# Editing a nanobody against a MafI family immunity protein

Target, a MafI family immunity protein from Mycobacteriaceae: MSSSELSDVAWDLVEHCRAALSIPELNTAFVRLGVGDYSEAMVVALKSLTRSAGPPLTDQLLARLTSVEQTYHVEREFSELLAAAPRSG

Starting nanobody, numbered sequentially: QVQLVESGGGMVQPGGSLRLSCAASGFTYGIYQESWVRRAPGKGPEWVSTIRFDEGKTYYADSVKGRFTISRDNAKNTLYLQMNSLKPEDTALYYCARVPDRRSPRELLAHWGQGTQVTVSS

Every structure and binding outcome described here is computed rather than measured.

## CDR2 and CDR3 around target W11 and V35

Problem: Binder Y59 lies against target W11 and E15, while R102 has no steady partner. What does Y59→N + R102→Q do?

Solution: The mutant is a comparable predicted binder, so the starting design remains the template, the best design so far. N59 keeps only the W11 contact and Q102 meets target S4, so losses and gains may cancel.

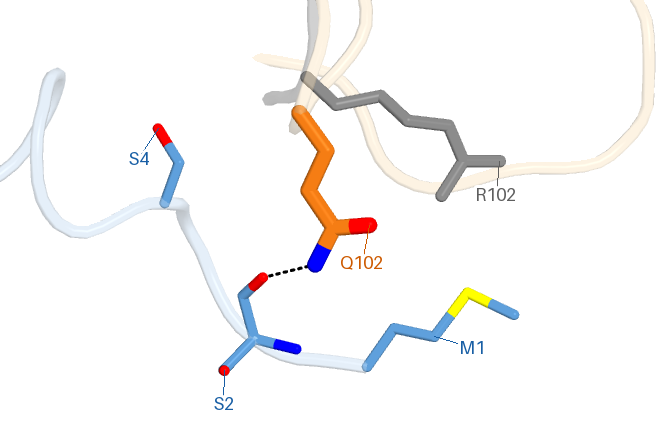
R102→Q near target M1, S2 and S4, with the old side chain gray, the new orange and the target blue. Throughout, dashed lines are the polar contacts of just the one model drawn; some don't hold up in repeat predictions, and the text doesn't count them.

Problem: Binder V99 rests on target V35 and G36. What if it changes along with Y59, in Y59→Q + V99→F?

Solution: This is a poorer predicted binder, with no reliable placement on the target. Phenylalanine may be too bulky here, though either edit could be responsible.

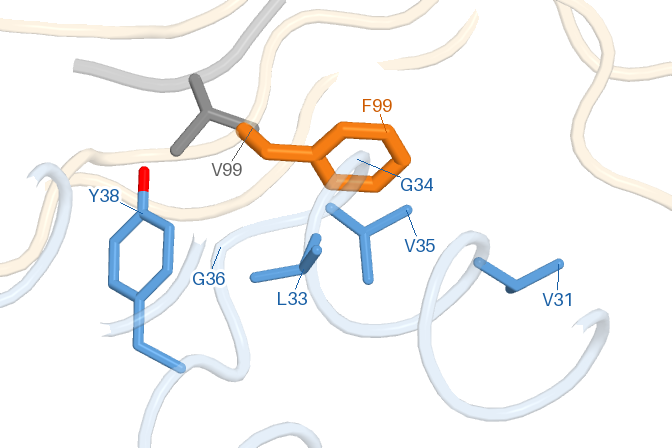
V99→F, overlaid on the template's pose, near target V35 and G36.

Problem: Binder R52 forms a salt bridge with target D8 and leans on W11. How does R52→V fare?

Solution: It is a poorer predicted binder, and its docking is uncertain. Short, neutral valine cannot pair with aspartate and probably covers less of the tryptophan.

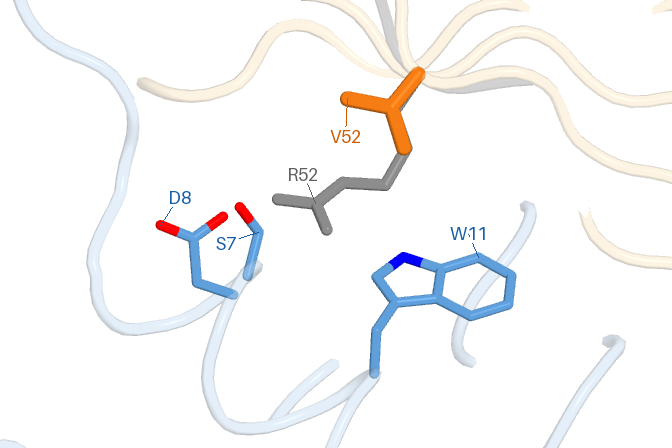
R52→V, overlaid on the template's pose, near target D8 and W11.

Problem: Binder D101 grazes target S3 and S4. What follows from D101→H?

Solution: Predicted binding is about level, and the template stays. H101 settles against S4, apparently too small a contact to matter.

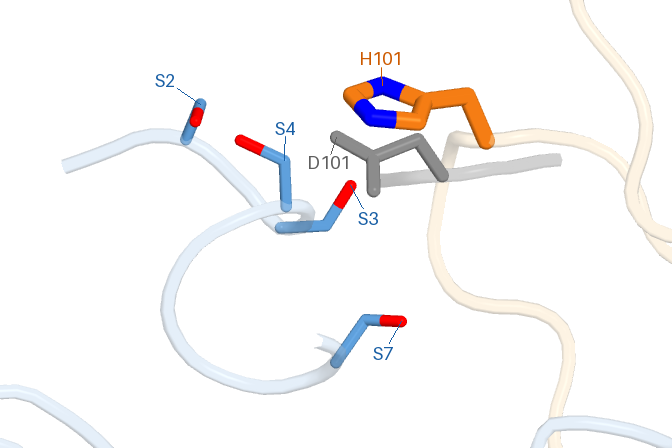
D101→H beside target S3 and S4.

Problem: Binder S35 hydrogen-bonds to the backbone of target G34, and A110 touches target V35. What about S35→H + A110→L?

Solution: The pair makes a poorer predicted binder, without a dependable pose. Both side chains grow, so either may crowd a close fit.

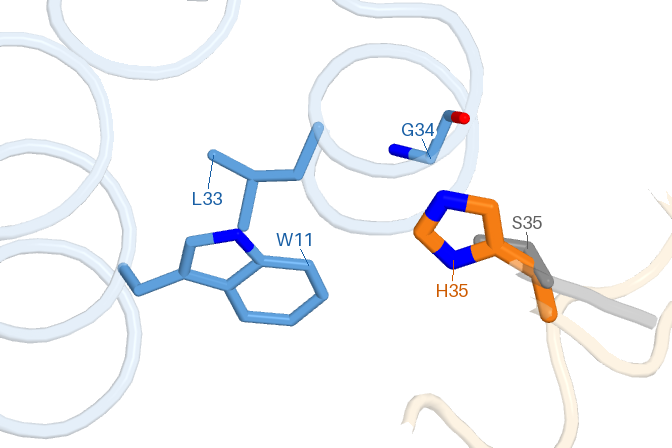
S35→H near target W11, L33 and G34.

Problem: Binder T50 sits against target W11. What does T50→F bring?

Solution: A poorer predicted binder results, and its position is unresolved. Aromatic rings can stack, but there is probably no room for another here.

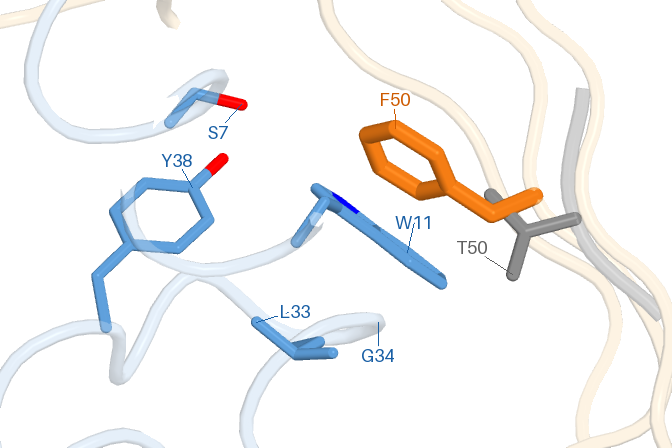
T50→F near target W11, G34 and Y38.

Problem: Binder L109 makes no consistent target contact. Does L109→M matter?

Solution: The mutant is a similar predicted binder and is not kept. Methionine finds no steady partner either, which likely explains the tie.

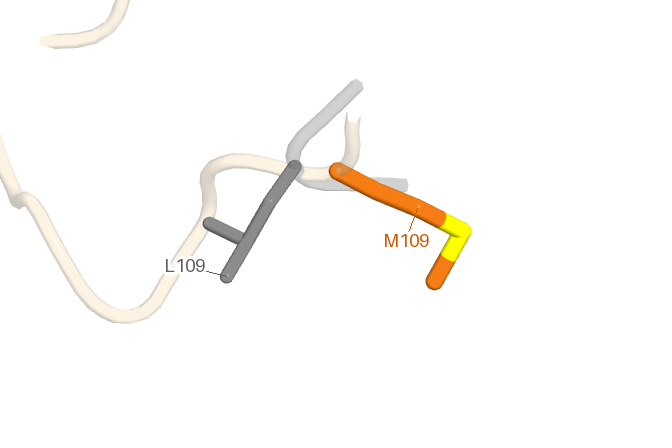
L109→M, with no target residue close enough to draw.

Problem: Binder E55 has no steady partner, while A110 touches target V35. What happens with E55→R + A110→T?

Solution: This is a far better predicted binder and becomes the template. R55 forms a salt bridge with target D8 and a hydrogen bond with S4. T110 keeps the V35 contact and bonds to its backbone. Reversing a negative charge near D8 and adding a small hydroxyl-bearing residue may both help, but their shares cannot be separated.

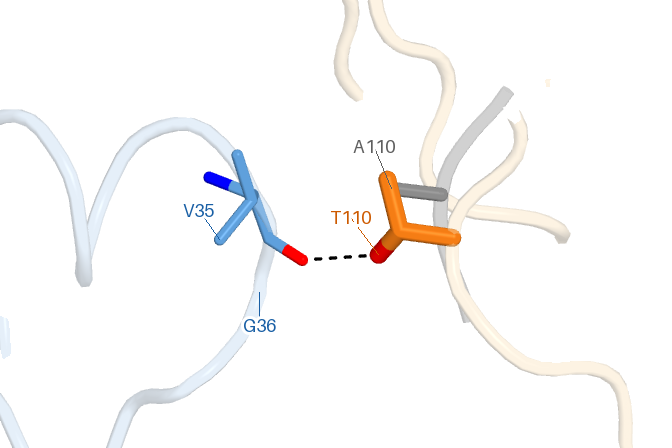
A110→T beside target V35 and G36.

## CDR1 and target L33 to Y38

Problem: Binder Q33 hydrogen-bonds to target W11, Y38 and the backbone of L33 and G34. How does Q33→L compare?

Solution: It is a far poorer predicted binder, with no trustworthy pose. Leucine is similar in size, but its side chain cannot hydrogen-bond, suggesting that the amide is what counts.

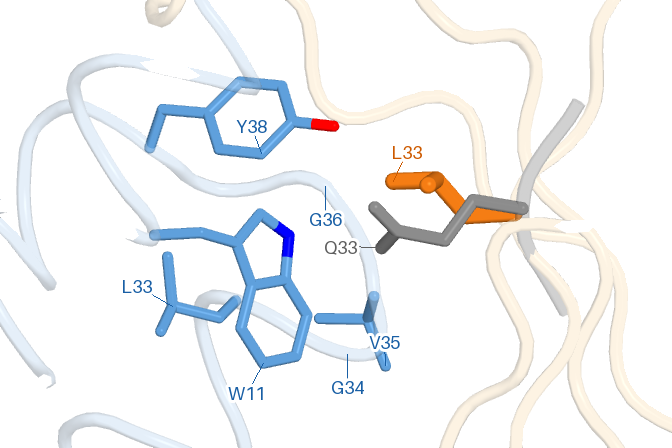
Q33→L among target W11, L33, G34 and Y38.

Problem: Binder S35 bonds to target G34, and R102 now brushes target S3, L6 and Y72. What does S35→D + R102→Y do?

Solution: The mutant is a far poorer predicted binder and cannot be placed reliably. Burying a carboxylate against the target backbone could be costly, although the tyrosine may contribute.

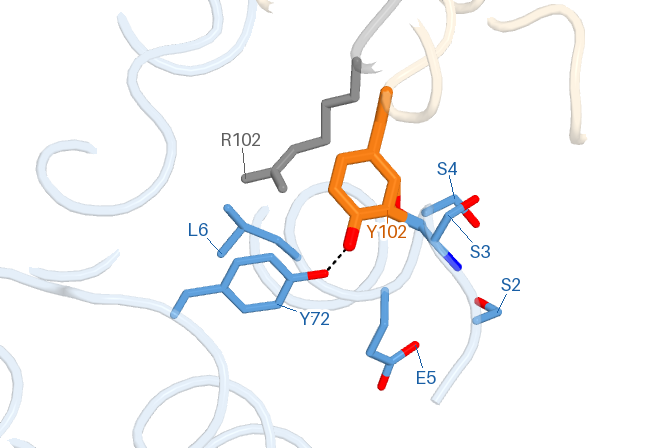
R102→Y near target S3, L6 and Y72.

Problem: Binder S35 holds target G34, while R52 engages target S7, D8 and W11. What comes of S35→Q + R52→Y?

Solution: The result is a far poorer predicted binder of uncertain orientation. Tyrosine lacks the charge for a salt bridge, and glutamine may overfill serine's space.

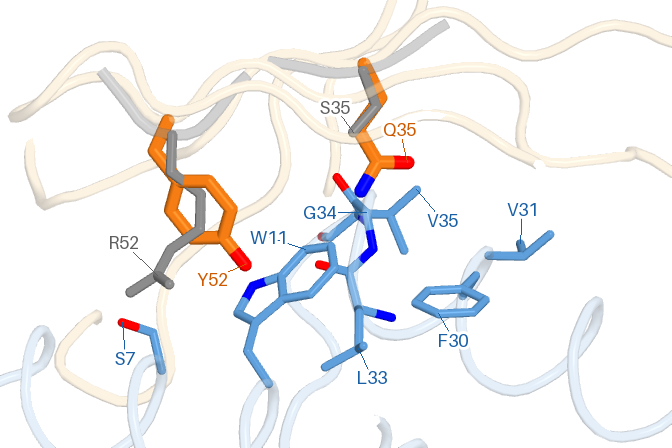
S35→Q + R52→Y, overlaid on the template's pose, near target S7, W11 and G34.

Problem: Binder Y32 has no lasting target contact. What is the effect of Y32→L?

Solution: Leucine gives a better predicted binder, and the edit joins the template. L32 nestles against target Y38, probably adding nonpolar contact that the longer, rigid tyrosine could not make.

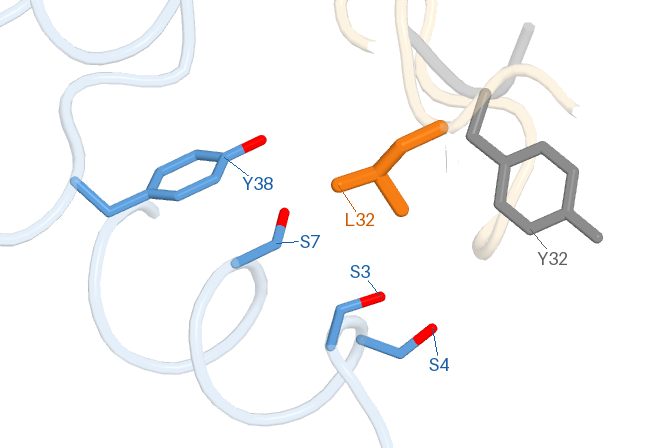
Y32→L near target S4, S7 and Y38.

Problem: Binder Q33 bonds to target W11, L33, G34 and Y38, and T110 to target V35. What about Q33→L + T110→W?

Solution: This mutant is a far poorer predicted binder, lacking a credible pose. Q33→L alone caused a large drop earlier, so little can be concluded about the tryptophan.

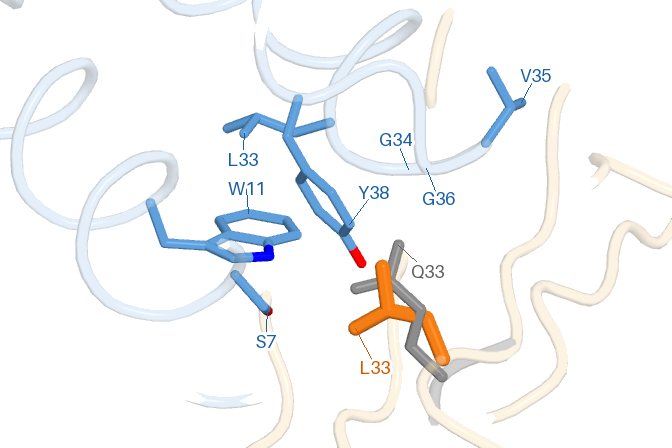
Q33→L, overlaid on the template's pose, near target W11, G34 and Y38.

## CDR2 beside target S4 and D8

Problem: Binder D54 hydrogen-bonds to target S4 but sits near the like-charged D8. What does D54→S change?

Solution: It is an equivalent predicted binder, so the template stands. S54 only skims S4 and D8, while binder L32 gains target S7. Relief from repulsion may be offset by the lost hydrogen bond.

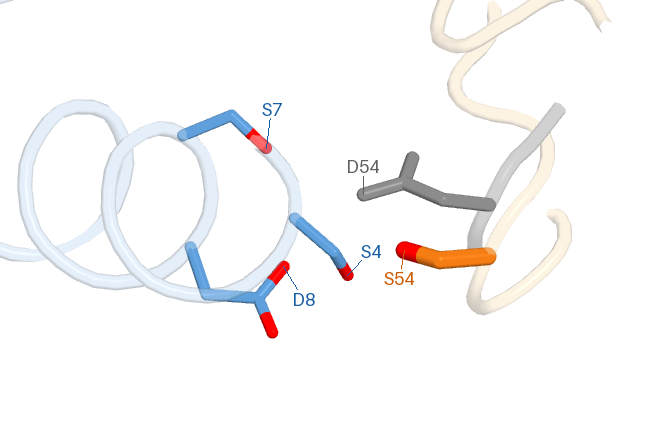
D54→S beside target S4, S7 and D8.

Problem: Binder D54 still faces target S4 and D8, and T58 has no steady partner. How does D54→N + T58→I fare?

Solution: The mutant is a better predicted binder, and both edits are carried forward. N54 touches S4 and hydrogen-bonds to D8, plausibly turning repulsion into attraction. I58 makes no steady contact, though an indirect effect is possible. The gain comes despite binder W47 losing target W11 and binder D62 losing its salt bridge to target R18.

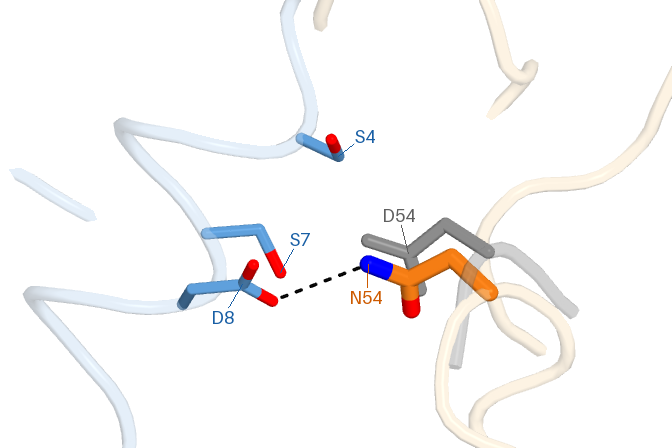
D54→N beside target S4, S7 and D8.

## Around target W11

Problem: Binder Q33 bonds to target W11, L33, G34 and Y38, while R103 grazes target S3. What follows from Q33→T + R103→A?

Solution: It is a poorer predicted binder. T33 rests on W11 without those bonds, binder L32 loses Y38, and A103 just brushes the target's first residues. Threonine is probably too short to replace glutamine, though its effect is not isolated.

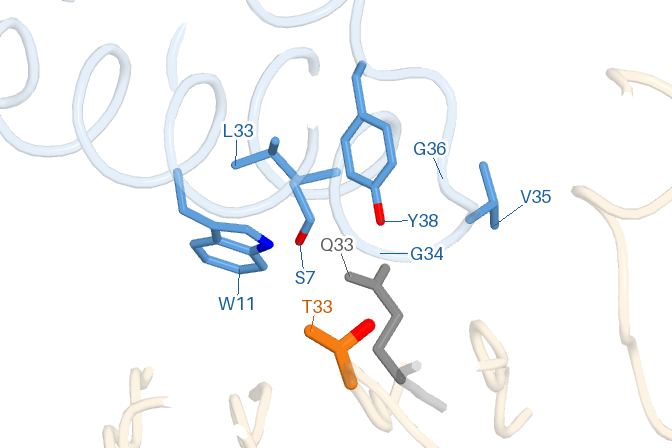
Q33→T near target W11, G34 and Y38.

Problem: Binder R52 engages target D8 and W11, and V99 touches target V35. What does R52→F + V99→K do?

Solution: Together they yield a far poorer predicted binder. F52 contacts target S7 and W11 without a salt bridge, binder N54 loses its bond to D8, and K99 meets target G36 instead of V35. A weakened grip on D8 and a charge beside a nonpolar patch are both plausible causes.

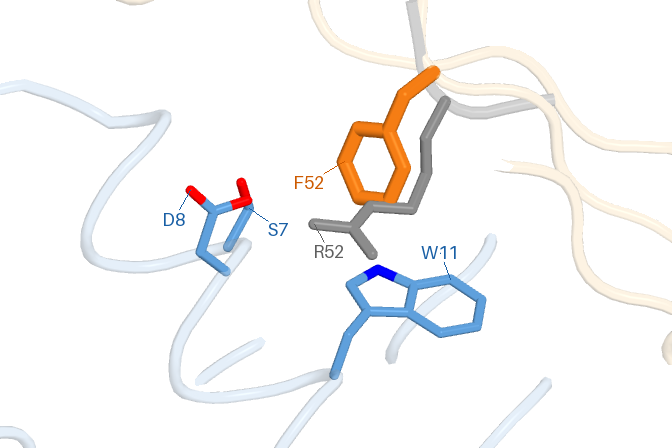
R52→F beside target S7, D8 and W11.

## CDR3 and the target's N-terminus

Problem: Binder D101 lightly contacts target S3. Does D101→A make a difference?

Solution: Predicted binding hardly moves, and the template is unchanged. A101 has no steady partner, suggesting the old contact contributes little.

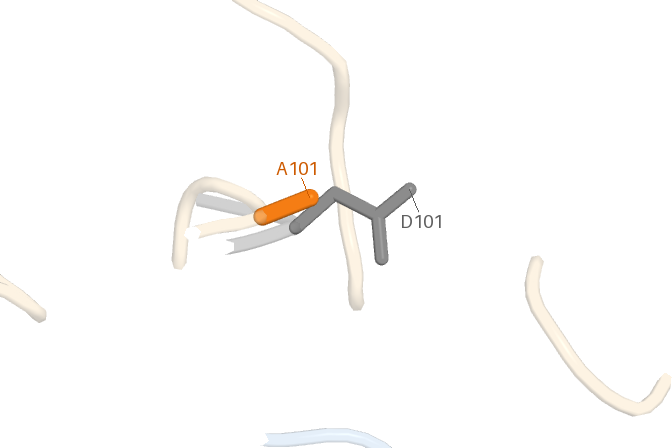
D101→A, with no target residue close enough to draw.

Problem: Binder R103 skims target S3, and L109 now lies against target V35. What happens with R103→P + L109→S?

Solution: This is a comparable predicted binder, and neither edit is kept. P103 grazes target M1, S109 lets go of V35, and binder N54 gains a hydrogen bond to target S4. The lost contacts seem minor or compensated.

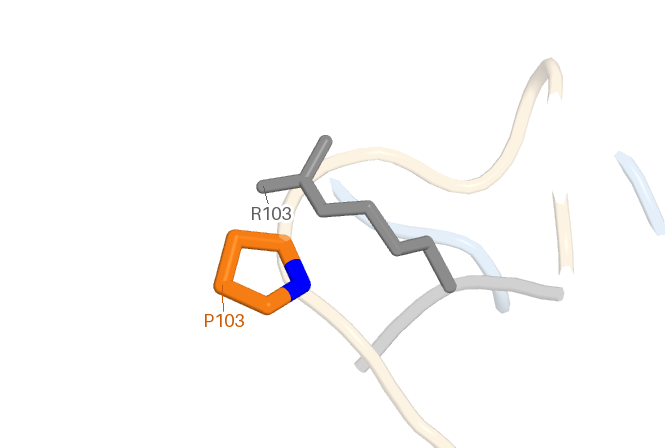
R103→P, with the template overlaid on the mutant's pose and no target residue close enough to draw.

## The whole interface

The best design carries Y32→L + D54→N + E55→R + T58→I + A110→T. It is a far better predicted binder than the start, with a confidently modelled interface.

Its sequence: QVQLVESGGGMVQPGGSLRLSCAASGFTYGILQESWVRRAPGKGPEWVSTIRFNRGKIYYADSVKGRFTISRDNAKNTLYLQMNSLKPEDTALYYCARVPDRRSPRELLTHWGQGTQVTVSS

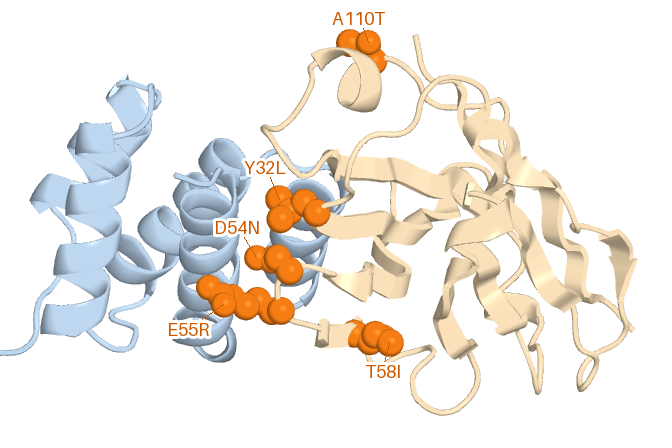
The final complex, with the target pale blue, the binder pale orange and the changed side chains as orange spheres.

Around target D8, the predictions favor positive charge and hydrogen-bond donors: arginine at binder positions 52 and 55, and asparagine at 54. They favor glutamine at 33, which bonds to target W11, Y38 and the nearby backbone, and leucine at 32 against Y38.

Compact residues appear to suit the close fits: binder S35 on target G34, T50 on W11, and V99 on V35. Threonine at 110 arrives in a favorable pair, although its contacts are not evident in the final model. The unedited framework also takes part, with binder P45 and W47 along target N27, F30 and V31, and binder W112 on V35.

Binder positions 101 to 103 and 109 seem to tolerate some change without gain. The predictions argue against removing the amide at 33 or the arginine at 52, and against a bulky ring at 50. On the weaker evidence of paired edits, they also disfavor larger or charged side chains at 35 and 99.